# Reading an antibody interface with CyaY

The target is the iron-sulfur cluster assembly protein CyaY from Thioalkalivibrio sulfidiphilus.

Target (residues unprefixed): MADISFSLHAEQTLESLLERMSEFDALADLDMDIIDGVLTLEFDDGGKLILNRQEAASQIWLASPEGPAHFGYDADRDAWLNDRTGESLTDTLNRVLSAGCGETIRL

Starting Fv (heavy chain H: and light chain L:, each numbered sequentially): VH: QVQLQQSGPRLVRPSQTLSLTCAISGDSVTNQYVAWSWIRQSPSRGLEWLGRTYYLVEWWNEYAVSVKSRITVNPDTSRNQFTLQLNSVTPEDTALYYCARQNTWGPDEYIGYWGQGTLVTVSS VL: QSALTQPASVSGSPGQSITISCTGTSSDVRSIDYVTWYQQHPDKAPKVLLYYVNTRPSGVSSRFSGSKSGNTASLTISGLQAEDQADYHCSSDLGGGRFVFGGGTKLTVL

All structures and binding effects here are model predictions, so experiments might show something different.

## The heavy-chain loops and the target's strands

Q: Classify the combined effect of H:L56->F, H:P107->K and L:Y34->F on predicted affinity: enhancing, neutral, or detrimental?

A: Enhancing, and this mutant becomes the running best. In CDR-H2, leucine touches the target's W61 and A63, while phenylalanine also reaches I50, N52 and L62. H:K107 only grazes D83, as proline does, and L:F34 keeps tyrosine's contacts with R84 and T85. The ring's wider coverage of the strands may explain the gain, but no swap is isolated here.

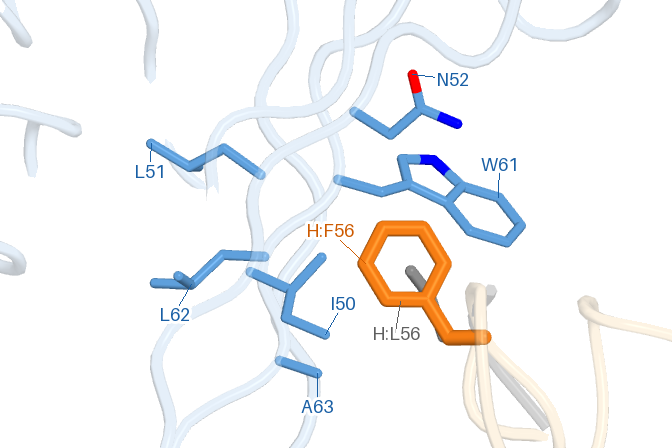
H:L56->F beside I50, N52, W61, L62 and A63, with the old side chain gray, the new one orange and target residues blue. Each close-up shows one of several predicted models, with close polar atoms joined by dashes; a bond that most other predictions lack is treated as absent in the text.

Q: What's the likely effect of H:W60->Y?

A: A large predicted loss in binding. This CDR-H2 tryptophan lies across K48, I50, A63 and S64. With tyrosine, the binder cannot be placed reliably, so there are no new contacts to interpret. The broad indole ring probably acts as an anchor, and it stays.

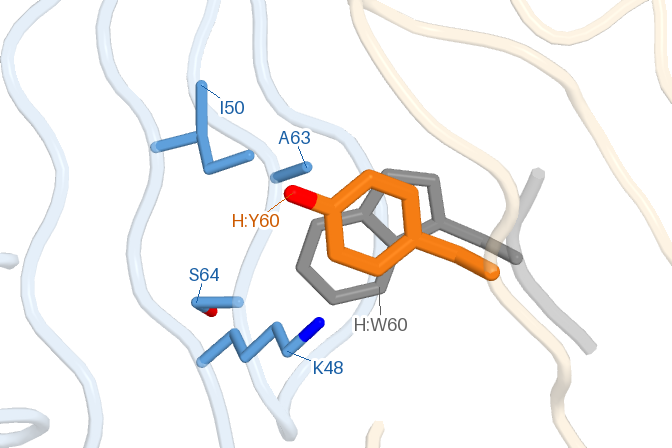
H:W60->Y with target residues K48, I50, A63 and S64.

Q: Comment on whether H:Y33->W favours or disfavours binding to the target.

A: It is predicted to do neither. The larger CDR-H1 ring keeps W61 and adds A57, but H:W105 loses its hold on Q59 and H70. These shifts may offset one another, and tyrosine stays.

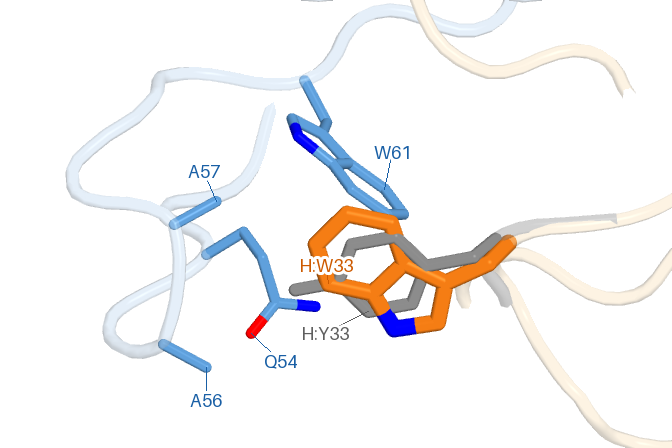
H:Y33->W with target residues Q54, A56, A57 and W61.

## CDR-H3 and the light-chain loops

Q: Is L:P57->A enhancing, neutral, or detrimental for predicted affinity?

A: Neutral. Neither residue makes lasting contact with the target from this CDR-L2 position, and the swap is not kept.

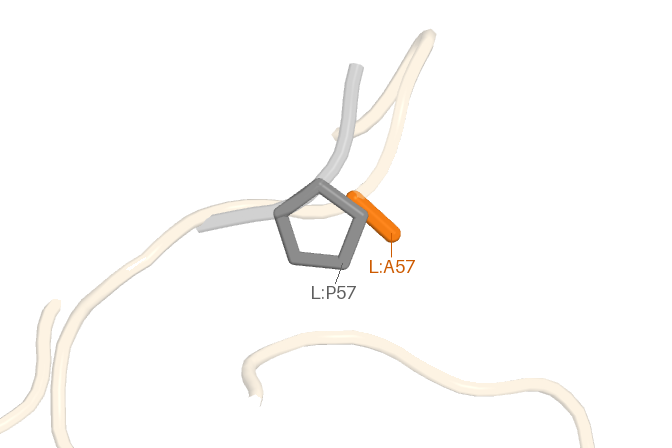
L:P57->A, with no target residue near enough to draw.

Q: What's the likely effect of H:K107->P, L:F34->Y and L:P57->A together?

A: Likely no real change in computed binding, so the running best stands. Proline rests against D83, which lysine only brushes, either ring at L:34 meets R84 and T85, and L:A57 makes no stable contact. Undoing two of the first mutant's swaps at no evident cost points to H:L56->F as the source of that gain.

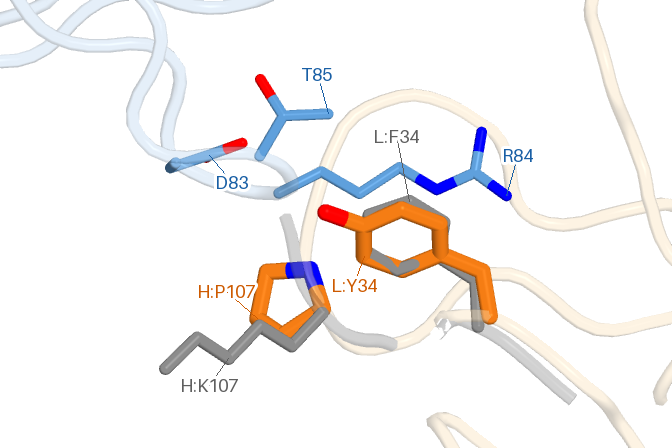
L:F34->Y and H:K107->P with target residues D83, R84 and T85.

Q: Comment on whether combining H:V57->L, H:W105->G and H:G106->S favours or disfavours binding.

A: It slightly disfavours predicted binding and is dropped. H:L57 keeps V38 but trades I50 for N52, and neighbouring H:F56 loses L62. H:G105 replaces tryptophan's hydrogen bonds to Q59 and D83, and its packing against H70, with backbone hydrogen bonds to H70. H:S106, like glycine, only skims the target. Disturbed CDR-H2 packing is one possible cause, but this mutant cannot separate the swaps.

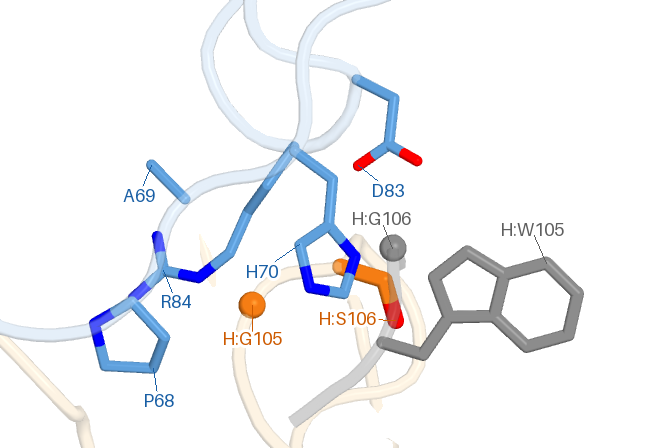
H:W105->G and H:G106->S near P68, H70, D83 and R84, with the old binder laid onto the new pose.

Q: Classify the effect of L:G96->H on modelled affinity: enhancing, neutral, or detrimental?

A: Neutral. Glycine in CDR-L3 sits at the fringe of P65 and E66. Histidine settles against E66, while L:F34 loses T85. The added contact brings no evident benefit, so glycine stays.

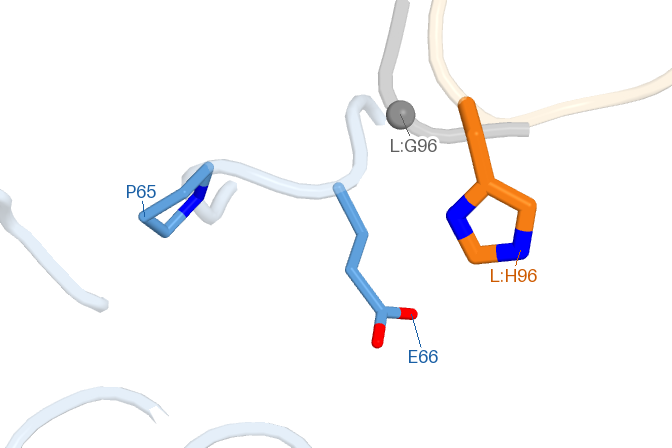
L:G96->H with target residues P65 and E66.

## CDR-H2 over K48 and I50

Q: What's the likely effect of H:W60->F?

A: Likely a loss in binding, as modelled. Phenylalanine retains K48, I50 and A63 but does not reach S64. Both smaller aromatics fare worse than tryptophan, suggesting that this patch needs the full indole surface. H:W60 stays.

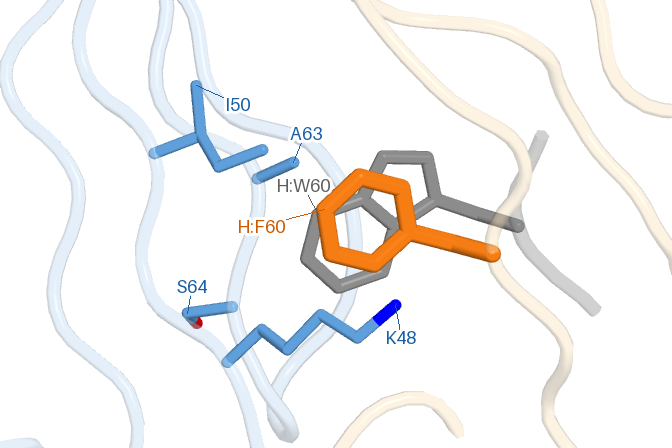
H:W60->F with target residues K48, I50, A63 and S64.

## The loops around E66, H70 and R84

Q: Comment on whether L:F99->T favours or disfavours binding.

A: It favours predicted binding and joins the running best. Neither side chain has a steady target contact, so the effect is presumably indirect, perhaps through the shape of CDR-L3. L:D93 gains a salt bridge to R84, but that bridge also appears in the neutral H:Y33->W mutant, so the contacts do not fully explain the gain.

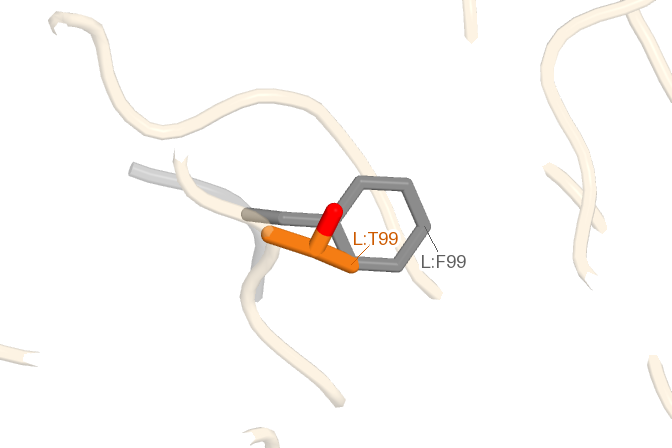
L:F99->T, with no target residue near enough to draw.

Q: Is L:F34->Y alone enhancing, neutral, or detrimental for computed affinity?

A: Neutral, and phenylalanine stays. Both CDR-L1 rings lie against R84 and T85, so the hydroxyl seems dispensable. The L:D93 salt bridge disappears without a clear penalty, another reason not to overrate it.

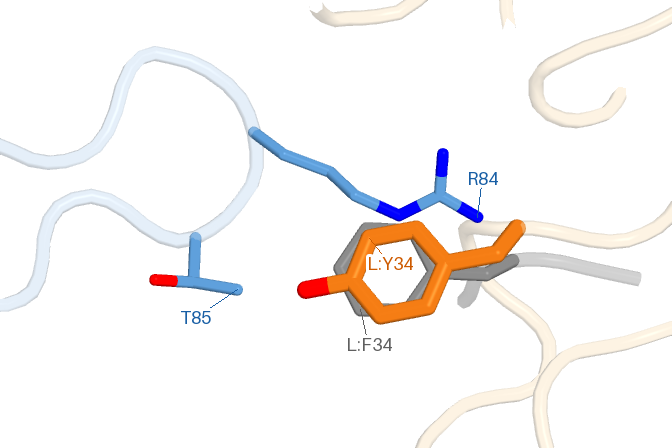
L:F34->Y with target residues R84 and T85.

Q: What's the likely effect of H:W105->G alone?

A: A predicted gain in binding, giving a new running best. Tryptophan leans on H70, whereas glycine hardly reaches H70 or D83, and H:Q32 also loses W61. Lost contacts do not explain a gain, though removing bulk may let CDR-H3 sit more comfortably. The earlier slight loss involving this swap may therefore reflect its companion swaps or the different background.

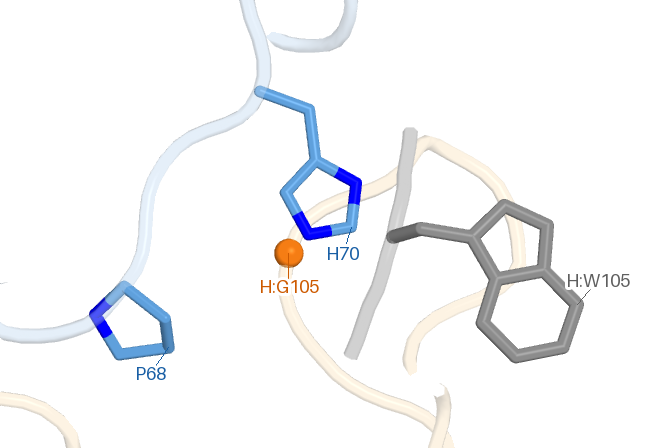
H:W105->G with target residues P68 and H70.

Q: Comment on whether L:G96->L favours or disfavours binding.

A: It does neither in the prediction and is not kept. In the running best, glycine forms a main-chain hydrogen bond with the E66 backbone. Leucine loses this and only skirts P65 and E66, while a new backbone bond between H:G105 and H70 may compensate.

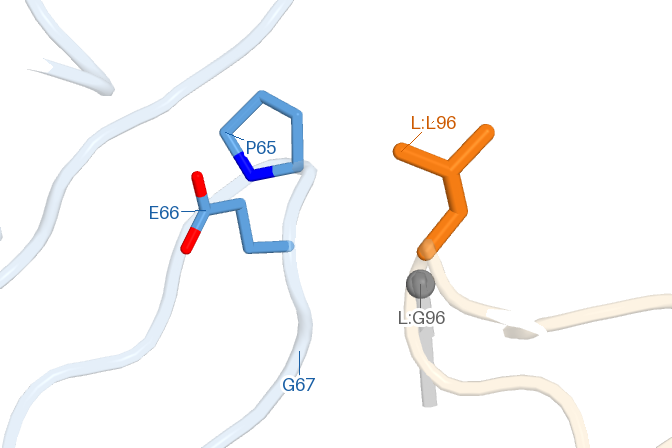
L:G96->L with target residues P65, E66 and G67.

Q: Classify the effect of L:G96->T on predicted affinity: enhancing, neutral, or detrimental?

A: Neutral, so glycine stays. Threonine also gives up the E66 backbone bond and makes only glancing contact with P65, E66 and G67. This target loop seems to offer little to any of the side chains tried.

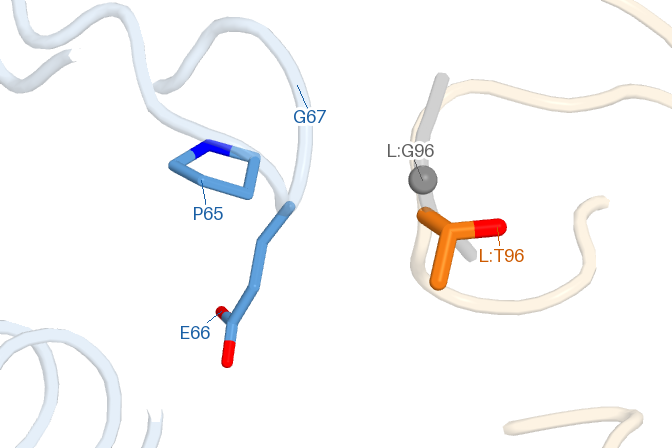
L:G96->T with target residues P65, E66 and G67.

## CDR-H2 and the surface around W61

Q: What's the likely effect of H:F56->M, H:E58->Q and L:T55->K together?

A: Likely no real change in modelled binding, and none is kept. Methionine holds W61, L62 and A63 but releases I50 and N52, the latter picked up by H:V57. Glutamine keeps I50 and turns the K48 salt bridge into a hydrogen bond. Neither residue at L:55 engages the target. The heavy-chain swaps plausibly preserve enough of the original hydrophobic and polar pairing.

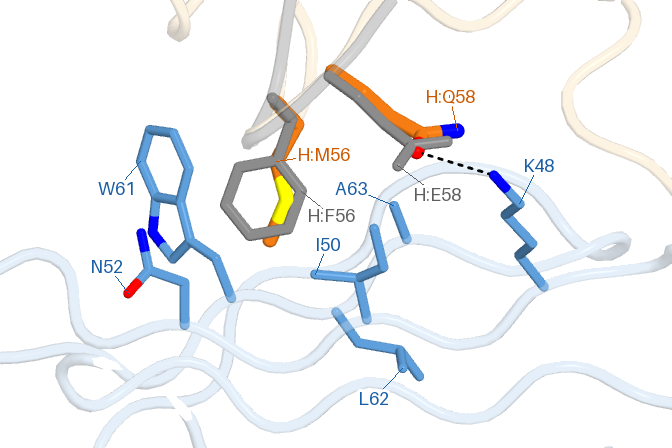
H:F56->M and H:E58->Q with target residues K48, I50, N52, W61, L62 and A63.

Q: Comment on whether combining H:F56->R, H:V57->I and L:F34->Q favours or disfavours binding.

A: It slightly disfavours predicted binding and is dropped. Arginine keeps W61 and hydrogen-bonds to H70 but leaves I50, N52, L62 and A63. Isoleucine adds N52 to valine's contacts, while glutamine gains hydrogen bonds to R84 and loses T85. The new polar bonds may not repay the lost packing, though no single swap can be blamed.

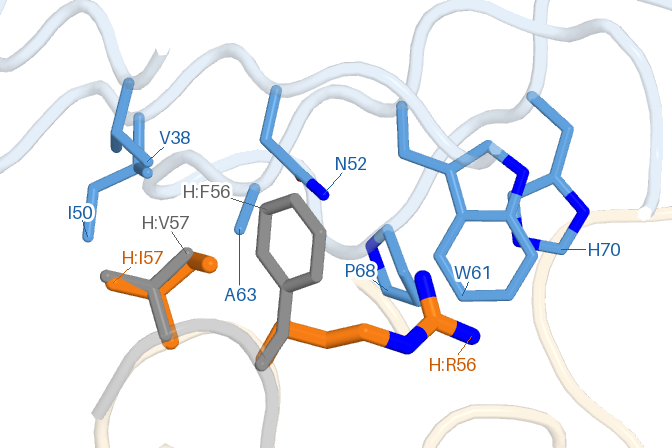
H:F56->R and H:V57->I with target residues V38, I50, N52, W61, A63 and H70.

## The whole interface

The best design carries H:L56->F, H:W105->G, H:P107->K, L:Y34->F and L:F99->T, and its predicted binding is far better than the starting design's.

Its sequence: VH: QVQLQQSGPRLVRPSQTLSLTCAISGDSVTNQYVAWSWIRQSPSRGLEWLGRTYYFVEWWNEYAVSVKSRITVNPDTSRNQFTLQLNSVTPEDTALYYCARQNTGGKDEYIGYWGQGTLVTVSS VL: QSALTQPASVSGSPGQSITISCTGTSSDVRSIDFVTWYQQHPDKAPKVLLYYVNTRPSGVSSRFSGSKSGNTASLTISGLQAEDQADYHCSSDLGGGRTVFGGGTKLTVL

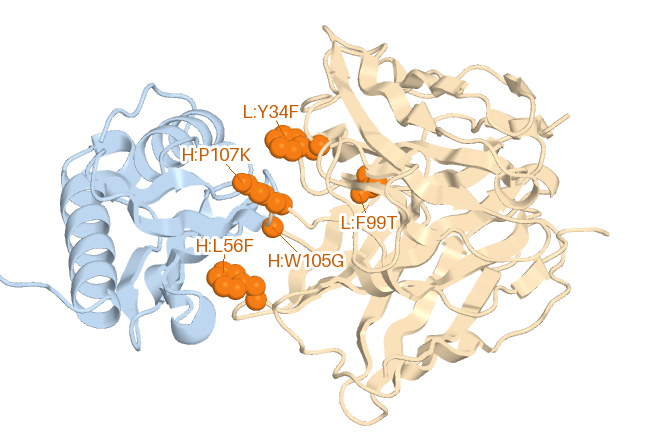
The final complex, with the target pale blue, the binder pale orange and side chains that differ from the start as orange spheres.

The predictions favour a hydrophobic CDR-H2 laid across the target's strands. That means tryptophan at H:60 over K48, I50, A63 and S64, and phenylalanine at H:56 against I50, N52 and W61 to A63, with methionine tolerated in one combination. Beside them, H:V57 covers V38 and I50, and a polar residue at H:58 pairs with K48.

A second patch centres on R84, which meets the acidic H:E109 and L:D93 and an aromatic ring at L:34, either phenylalanine or tyrosine. The predictions also favour glycine at H:105 and threonine at L:99 over bulky aromatics, for reasons the contacts leave open.

They argue against smaller rings at H:60 and, more tentatively, against trading packing at H:56 and L:34 for polar bonds. Extra bulk at H:33 or L:96 brings no predicted benefit.